Biochemist: The target is the biotin carboxyl carrier protein of acetyl-CoA carboxylase from the PVC group, possibly just one domain of it.

Its sequence is: MDILTIKQIVALMKDNDLAEFEVEEKGLRLSIKRSAAGEPRVAISAVPAALAPVAGAASGTAPGVAPAPVPAAAPAENAEEAKCVSVKSPIVGTFYRATSPDAEPFATVGQQVEAETVVCVIEAMKVMNEIKAETRGVVKKILVDNATAVQYGQTLMLIEPA

The starting design, a 78-residue minibinder, is: GHHMHMRVRPNRGRPVSAALVRRTKRNIRDLREYVRDLERAARRQGDEEIRFNARFFKLFARNLKRVYRYYLRKKAAQ

The predicted pose of the binder on its target:
Amino acid sequence: MDILTIKQIVALMKDNDLAEFEVEEKGLRLSIKRSAAGEPRVAISAVPAALAPVAGAASGTAPGVAPAPVPAAAPAENAEEAKCVSVKSPIVGTFYRATSPDAEPFATVGQQVEAETVVCVIEAMKVMNEIKAETRGVVKKILVDNATAVQYGQTLMLIEPA
Amino acid sequence: GHHMHMRVRPNRGRPVSAALVRRTKRNIRDLREYVRDLERAARRQGDEEIRFNARFFKLFARNLKRVYRYYLRKKAAQ
Repeated sequence: MDILTIKQIVALMKDNDLAEFEVEEKGLRLSIKRSAAGEPRVAISAVPAALAPVAGAASGTAPGVAPAPVPAAAPAENAEEAKCVSVKSPIVGTFYRATSPDAEPFATVGQQVEAETVVCVIEAMKVMNEIKAETRGVVKKILVDNATAVQYGQTLMLIEPA
Repeated sequence: GHHMHMRVRPNRGRPVSAALVRRTKRNIRDLREYVRDLERAARRQGDEEIRFNARFFKLFARNLKRVYRYYLRKKAAQ
């Protein structure tokens, strides 16, 4: 259970007017309660979250979005692209390059990024998921159009490491 | 650890609006579609974490269906 899944649960609880949520597996219990005043409280019982060893593998997707057909894997027509690090979607959702249609994109081709630089968002299950570059380098190519459905593990862009 | 236990409780202190009933029904549909997407991805990639997420949200949808039935009963009684 990771922080992304907790955000998804909280969003679903608010939207469906749920007061309590509990799940237990492998001796870990997660409990989320919403007060009448509206602010959720998250409690993890029995085992502190010593450890979601999670590198963003949790998936949350806006249901009702058909997965985009996956284009044929581009052959490695360019050796420079073979040297790039892929930024992949950790979830099924909708890809956005900016927070709004009028906003500046998070990243553009040719832009230098750091590992913590947000390069796009994937919207899933009412949660905007910021995707970080996770490597230092230059954005070489952006493979997905704005507002396009993406699949779990789909390559979103290529970054040439610095 | 193949057994997941989940409990979901609605807010019982408020009247149930028609909007809440419609929204909850839509969310159940949306969750089921998301589970189907996760199950497809899990079959393609064999990833245990994807499979866990599919089981988790499938159980959540089941629990939300119970809440939805409660909302229908409460709305009818108001």

Where is the site?

Structural biologist: The binder's strand pairs with the target's strand around E20 to E24. Its two helices cover the target's N-terminal helix and reach loops bearing M125 and Y152. Structures and outcomes here are all computed, with no laboratory measurement.

Biochemist: What's M6K/R14L/Y34S/A41F likely to do to binding?

Structural biologist: Likely diminish it. Strand residue M6 loses its packing against target F21 and V23, R14 its salt bridge to target D17, and Y34 its hold on target V92 and M125. The pose shifts. Lost hydrophobic contact is a plausible cause, though no mutation is isolated.

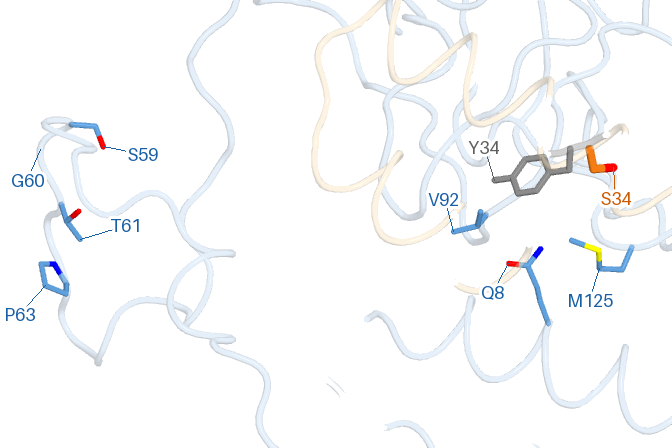
Y34S near target V92 and M125, with the old side chain gray, the new one orange and target residues blue. Dashes in these pictures mark polar contacts in a single prediction; the discussion ignores those that don't recur across predictions.

Biochemist: What's the verdict on D30E?

Structural biologist: Neutral, with predicted binding about the same. The longer acid reaches from the first helix to target K126, but that salt bridge brings no clear gain. The starting design remains the current lead.

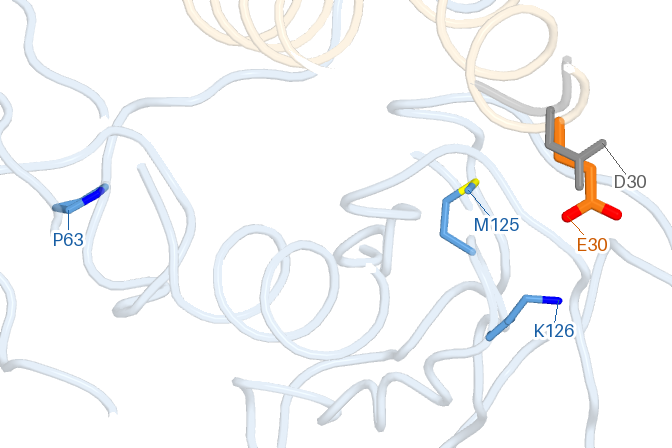
D30E beside target M125 and K126.

Biochemist: Characterise the effect of R7K/N27D/L38M/E49K on binding.

Structural biologist: Neutral: modelled binding is unaltered. K7, D27 and K49 form salt bridges with target E22, K126 and D2 respectively, and M38 meets target Y152. However, D27 also sits near the target's acidic D15, which may offset some benefit.

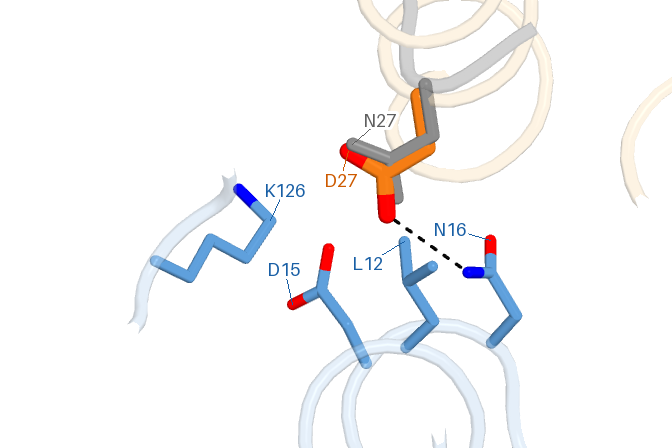
N27D among target L12, D15, N16 and K126.

Biochemist: What's P10Y/N53E likely to do?

Structural biologist: Likely nothing. Tyrosine, like proline, only grazes target D17 to A19. The pose shifts, and E53 lies against target M125 while binder L31 and Y34 leave it.

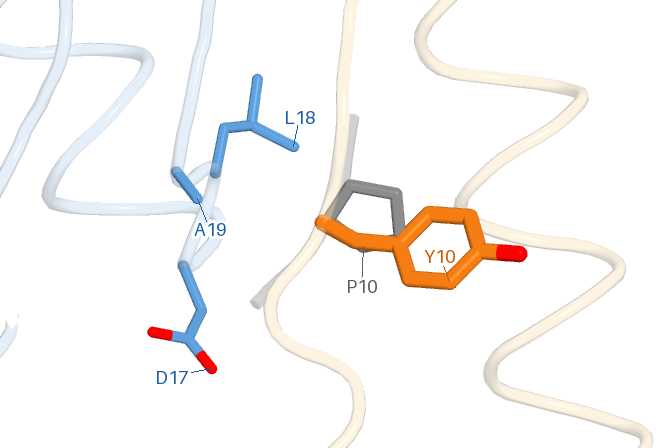
P10Y near target D17, L18 and A19, with the old binder laid onto the new pose.

Biochemist: And the verdict on R14K/N27Q/E33D/R55F?

Structural biologist: Unfavourable, with weaker predicted binding. K14 keeps the bridge to target D17, and neither D33 nor F55 makes steady contact. Q27 loses asparagine's hydrogen bond to target N16, and binder R23 loses its salt bridge to target D15. Disturbing that polar cluster may be the cost.

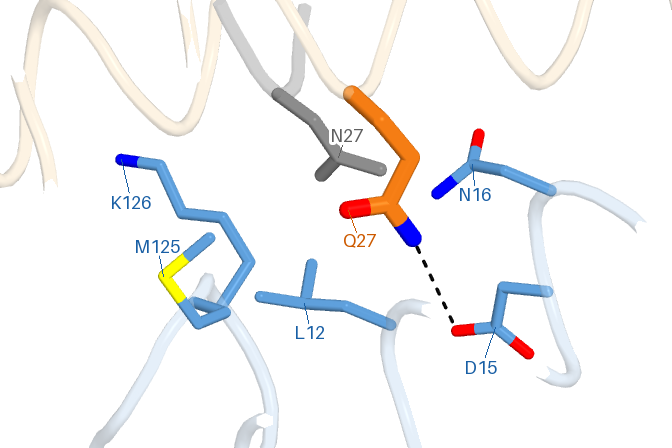
N27Q beside target D15 and N16.

Biochemist: Characterise the effect of R14E.

Structural biologist: Neutral in the prediction. Reversing this loop charge removes the salt bridge to target D17, so that bridge appears dispensable.

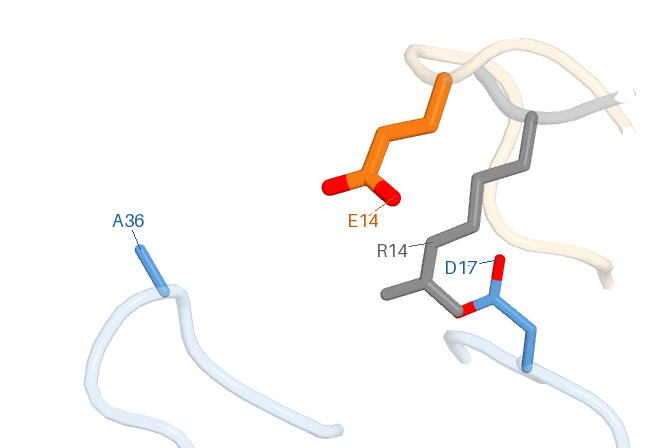
R14E near target D17.

Biochemist: What's H5M/R9K/E33D/F60V likely to do to binding?

Structural biologist: Likely very little. M5 and K9 preserve the strand pairing, which relies on backbone hydrogen bonds. V60 keeps target F21 but loses L12 and L18, and the pose shifts. The contacts don't explain why that loss is tolerated.

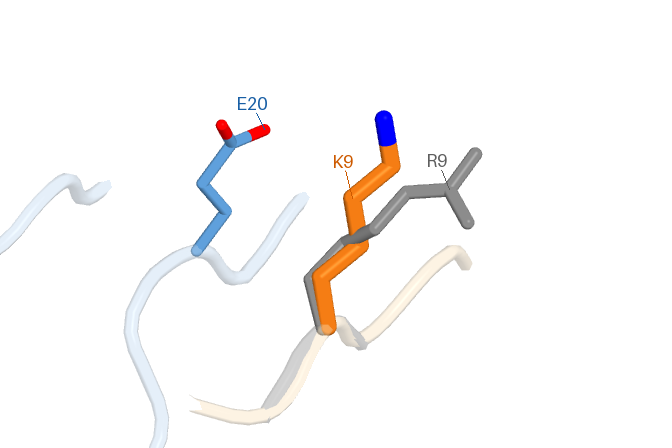
R9K beside target E20, with the old binder laid onto the new pose.

Biochemist: What's the verdict on N27S/F56W?

Structural biologist: Neutral, as modelled. Serine keeps the hydrogen bond to target N16 but loses the one to D15. On the second helix, tryptophan covers the same target patch as phenylalanine, M1, T5, I9, F21 and V23, and adds L30 without evident reward.

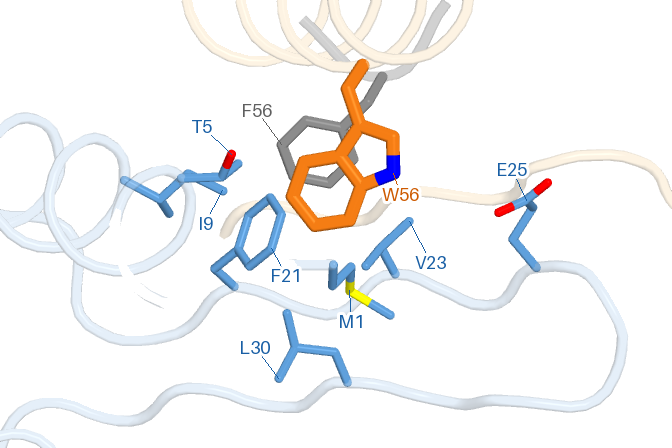
F56W among target M1, T5, I9, F21, V23 and L30.

Biochemist: Characterise the effect of D30E/F56I.

Structural biologist: Favourable: predicted binding improves, and this becomes the current lead. E30 bridges to target K126. I56 touches only target M1, while binder F57 gains target T5 and L12, and Y34 hydrogen-bonds to target Q8. Since D30E alone was neutral, F56I or the combination seems responsible. Perhaps the smaller side chain lets its neighbours settle closer.

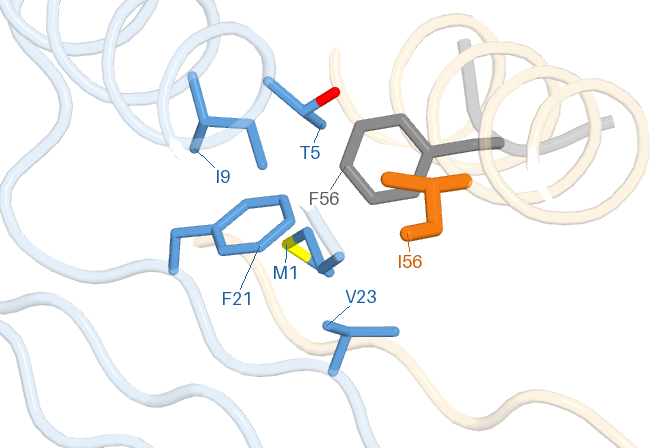
F56I near target M1, T5, I9, F21 and V23.

Biochemist: What's H5W/M6K/N27W/F57S likely to do?

Structural biologist: Likely diminish binding greatly. No reliable pose emerges, so the new contacts are unknown. In the current lead, M6 rests on the target's strand and F57 on its helix, while N27 occupies a polar cluster. Removing those hydrophobic groups or crowding the cluster could each hurt.

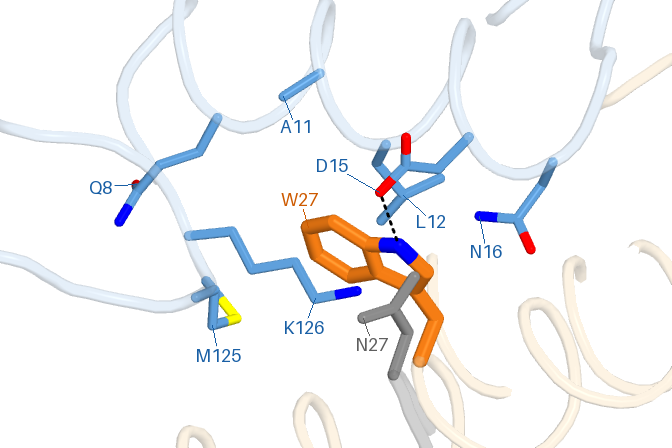
N27W with target L12, D15, N16 and K126.

Biochemist: What's the verdict on Q45L?

Structural biologist: Favourable, with stronger predicted binding, so it joins the current lead. Glutamine, late in the first helix, only brushes target Y152, whereas leucine packs against it. Binder L38 also meets that tyrosine, and R44 bonds to its backbone. A nonpolar surface seems to suit the ring.

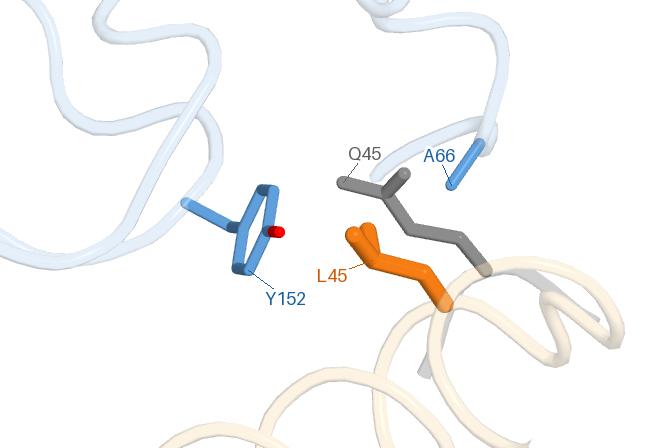
Q45L beside target Y152.

Biochemist: Characterise the effect of H5Y/L20S/L31E/F60L.

Structural biologist: Strongly unfavourable: modelled binding suffers badly. Y5 keeps the strand pairing, but S20 lets go of target N16 and D17. E31 loses target M125 and puts a charge against L12. Binder L60 retains target F21 but loses I9, L12 and L18. Together they probably erode the hydrophobic centre.

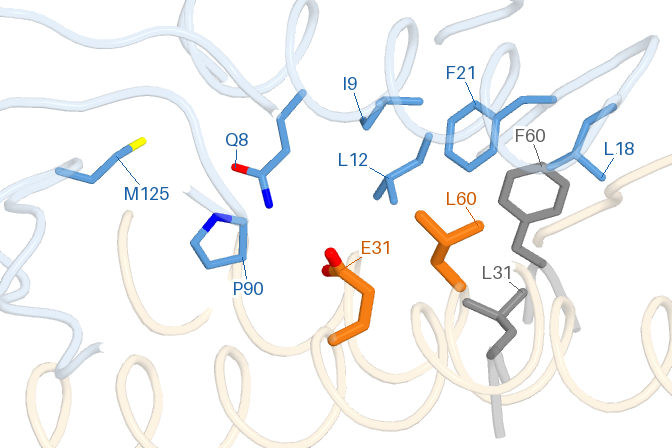
F60L and L31E among target I9, L12, L18, F21 and M125.

Biochemist: What's R7Y/N53Q likely to do to binding?

Structural biologist: Likely nothing. Y7 gives up salt bridges to target E20 and E22, but keeps the backbone bond and lies against E20. Q53 swaps a hydrogen bond to target T5 for bonds to D2 and Y152.

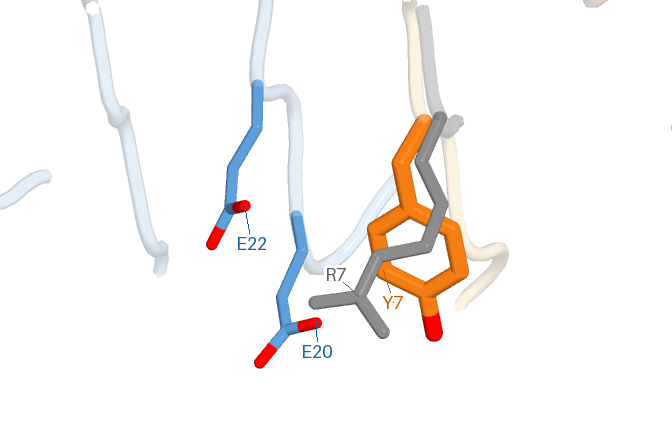
R7Y beside target E20 and E22.

Biochemist: What's the verdict on P10Y alone?

Structural biologist: Neutral, with predicted binding unchanged. Either residue merely skims target D17, L18 and A19, so the ring seems to find little to grip.

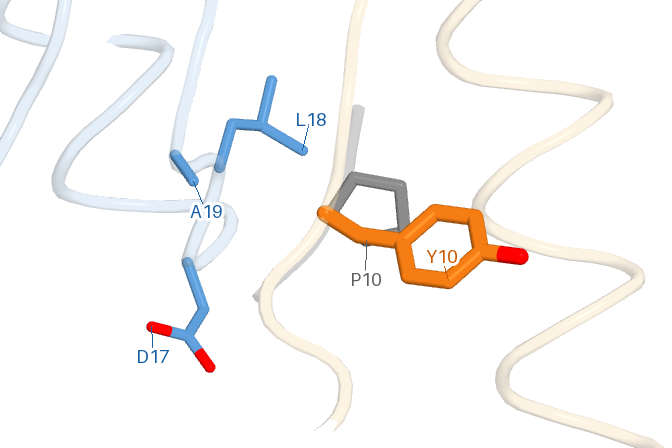
P10Y near target D17, L18 and A19.

Biochemist: Characterise the effect of T24V/I50L/F60V/L64M.

Structural biologist: Unfavourable: computed binding weakens. Valine at 24 cannot supply threonine's hydrogen bond to target N16, though L50 keeps target Y152. V60 retains only target F21, and M64 loses target L18. F60V was tolerated in an earlier combination, so the losses may matter cumulatively.

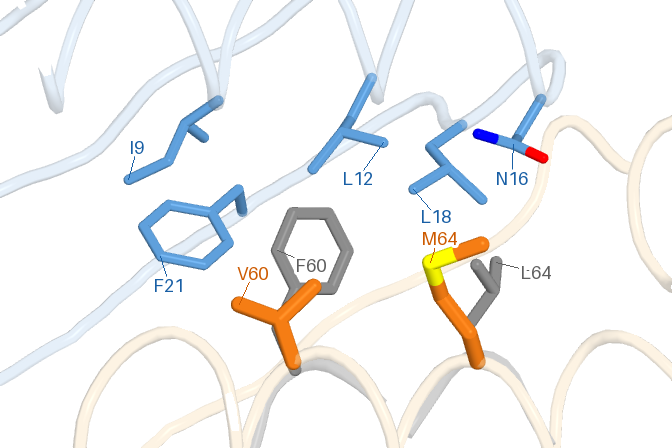
F60V and L64M among target I9, L12, N16, L18 and F21.

Biochemist: What's Y34W likely to do?

Structural biologist: Likely diminish binding. Tryptophan reaches target I91 and N129, but loses tyrosine's hydrogen bond to target Q8 and its contact with A124. Binder E30 also parts from target K126, and L31 from target M125. The larger ring apparently unsettles its neighbours.

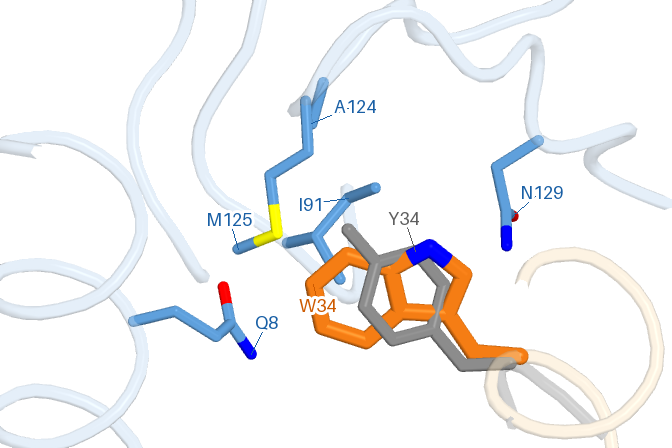
Y34W among target Q8, I91, A124, M125 and N129, with the old binder laid onto the new pose.

Biochemist: What's the verdict on N27D/N53E/F57H/Y71K?

Structural biologist: Favourable: predicted binding improves, and all of them are carried forward. D27 keeps the hydrogen bond to target N16 and forms a salt bridge with K126. It lies near target D15, but binder R26 now pairs with that acid, perhaps easing the repulsion. E53 keeps the bond to target T5 and adds one to D2's backbone, despite their like charges. H57 trades some hydrophobic contact for a hydrogen bond to target Q8. K71 keeps the bond to target N16's backbone but loses D17. N27D and N53E each appeared in neutral steps, so no single mutation can take the credit.

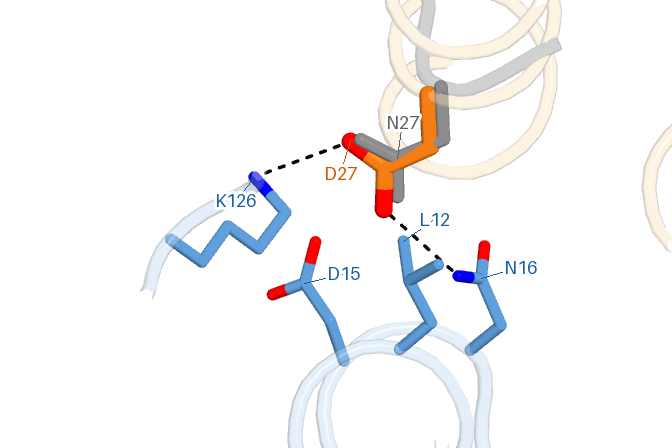
N27D with target L12, D15, N16 and K126.

Biochemist: Which design is best overall?

Structural biologist: That last one, which combines N27D/D30E/Q45L/N53E/F56I/F57H/Y71K. It is predicted to bind far better than the start, with a confidently modelled interface.

Its sequence is: GHHMHMRVRPNRGRPVSAALVRRTKRDIRELREYVRDLERAARRLGDEEIRFEARIHKLFARNLKRVYRYKLRKKAAQ

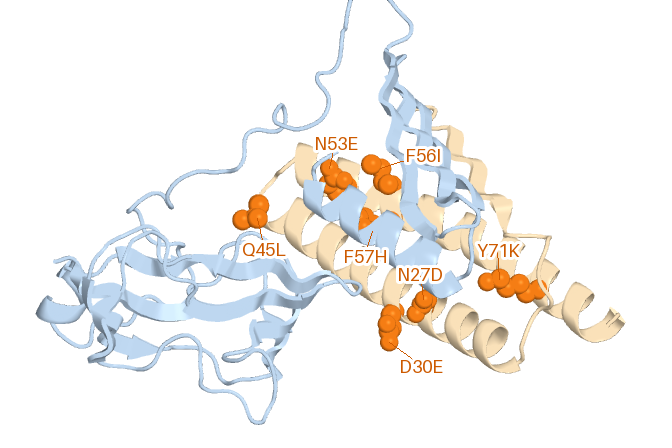
The whole final complex, with the target pale blue, the binder pale orange and side chains that differ from the start as orange spheres.

Biochemist: So what does this target want from a binder?

Structural biologist: The predictions favour a strand at binder positions 5 to 9, paired through its backbone, with some freedom in the side chains at 5, 7 and 9. They favour hydrophobic residues at 6, 8, 31, 60 and 64, covering target L12, L18, F21, V23 and M125, although that evidence comes from combined mutations.

The clearest single preferences are leucine over glutamine at 45, against target Y152, and tyrosine over tryptophan at 34, beside target Q8. Small polar residues at 24 and 27 suit target N16. The best design also has isoleucine at 56, with hydrogen-bonding residues at 53 and 57 facing target T5 and Q8.

Avoid stripping several hydrophobic contacts at once, and be wary of a charge at 6 or 31 or extra bulk at 27. An added salt bridge or a larger ring does not by itself promise better predicted binding.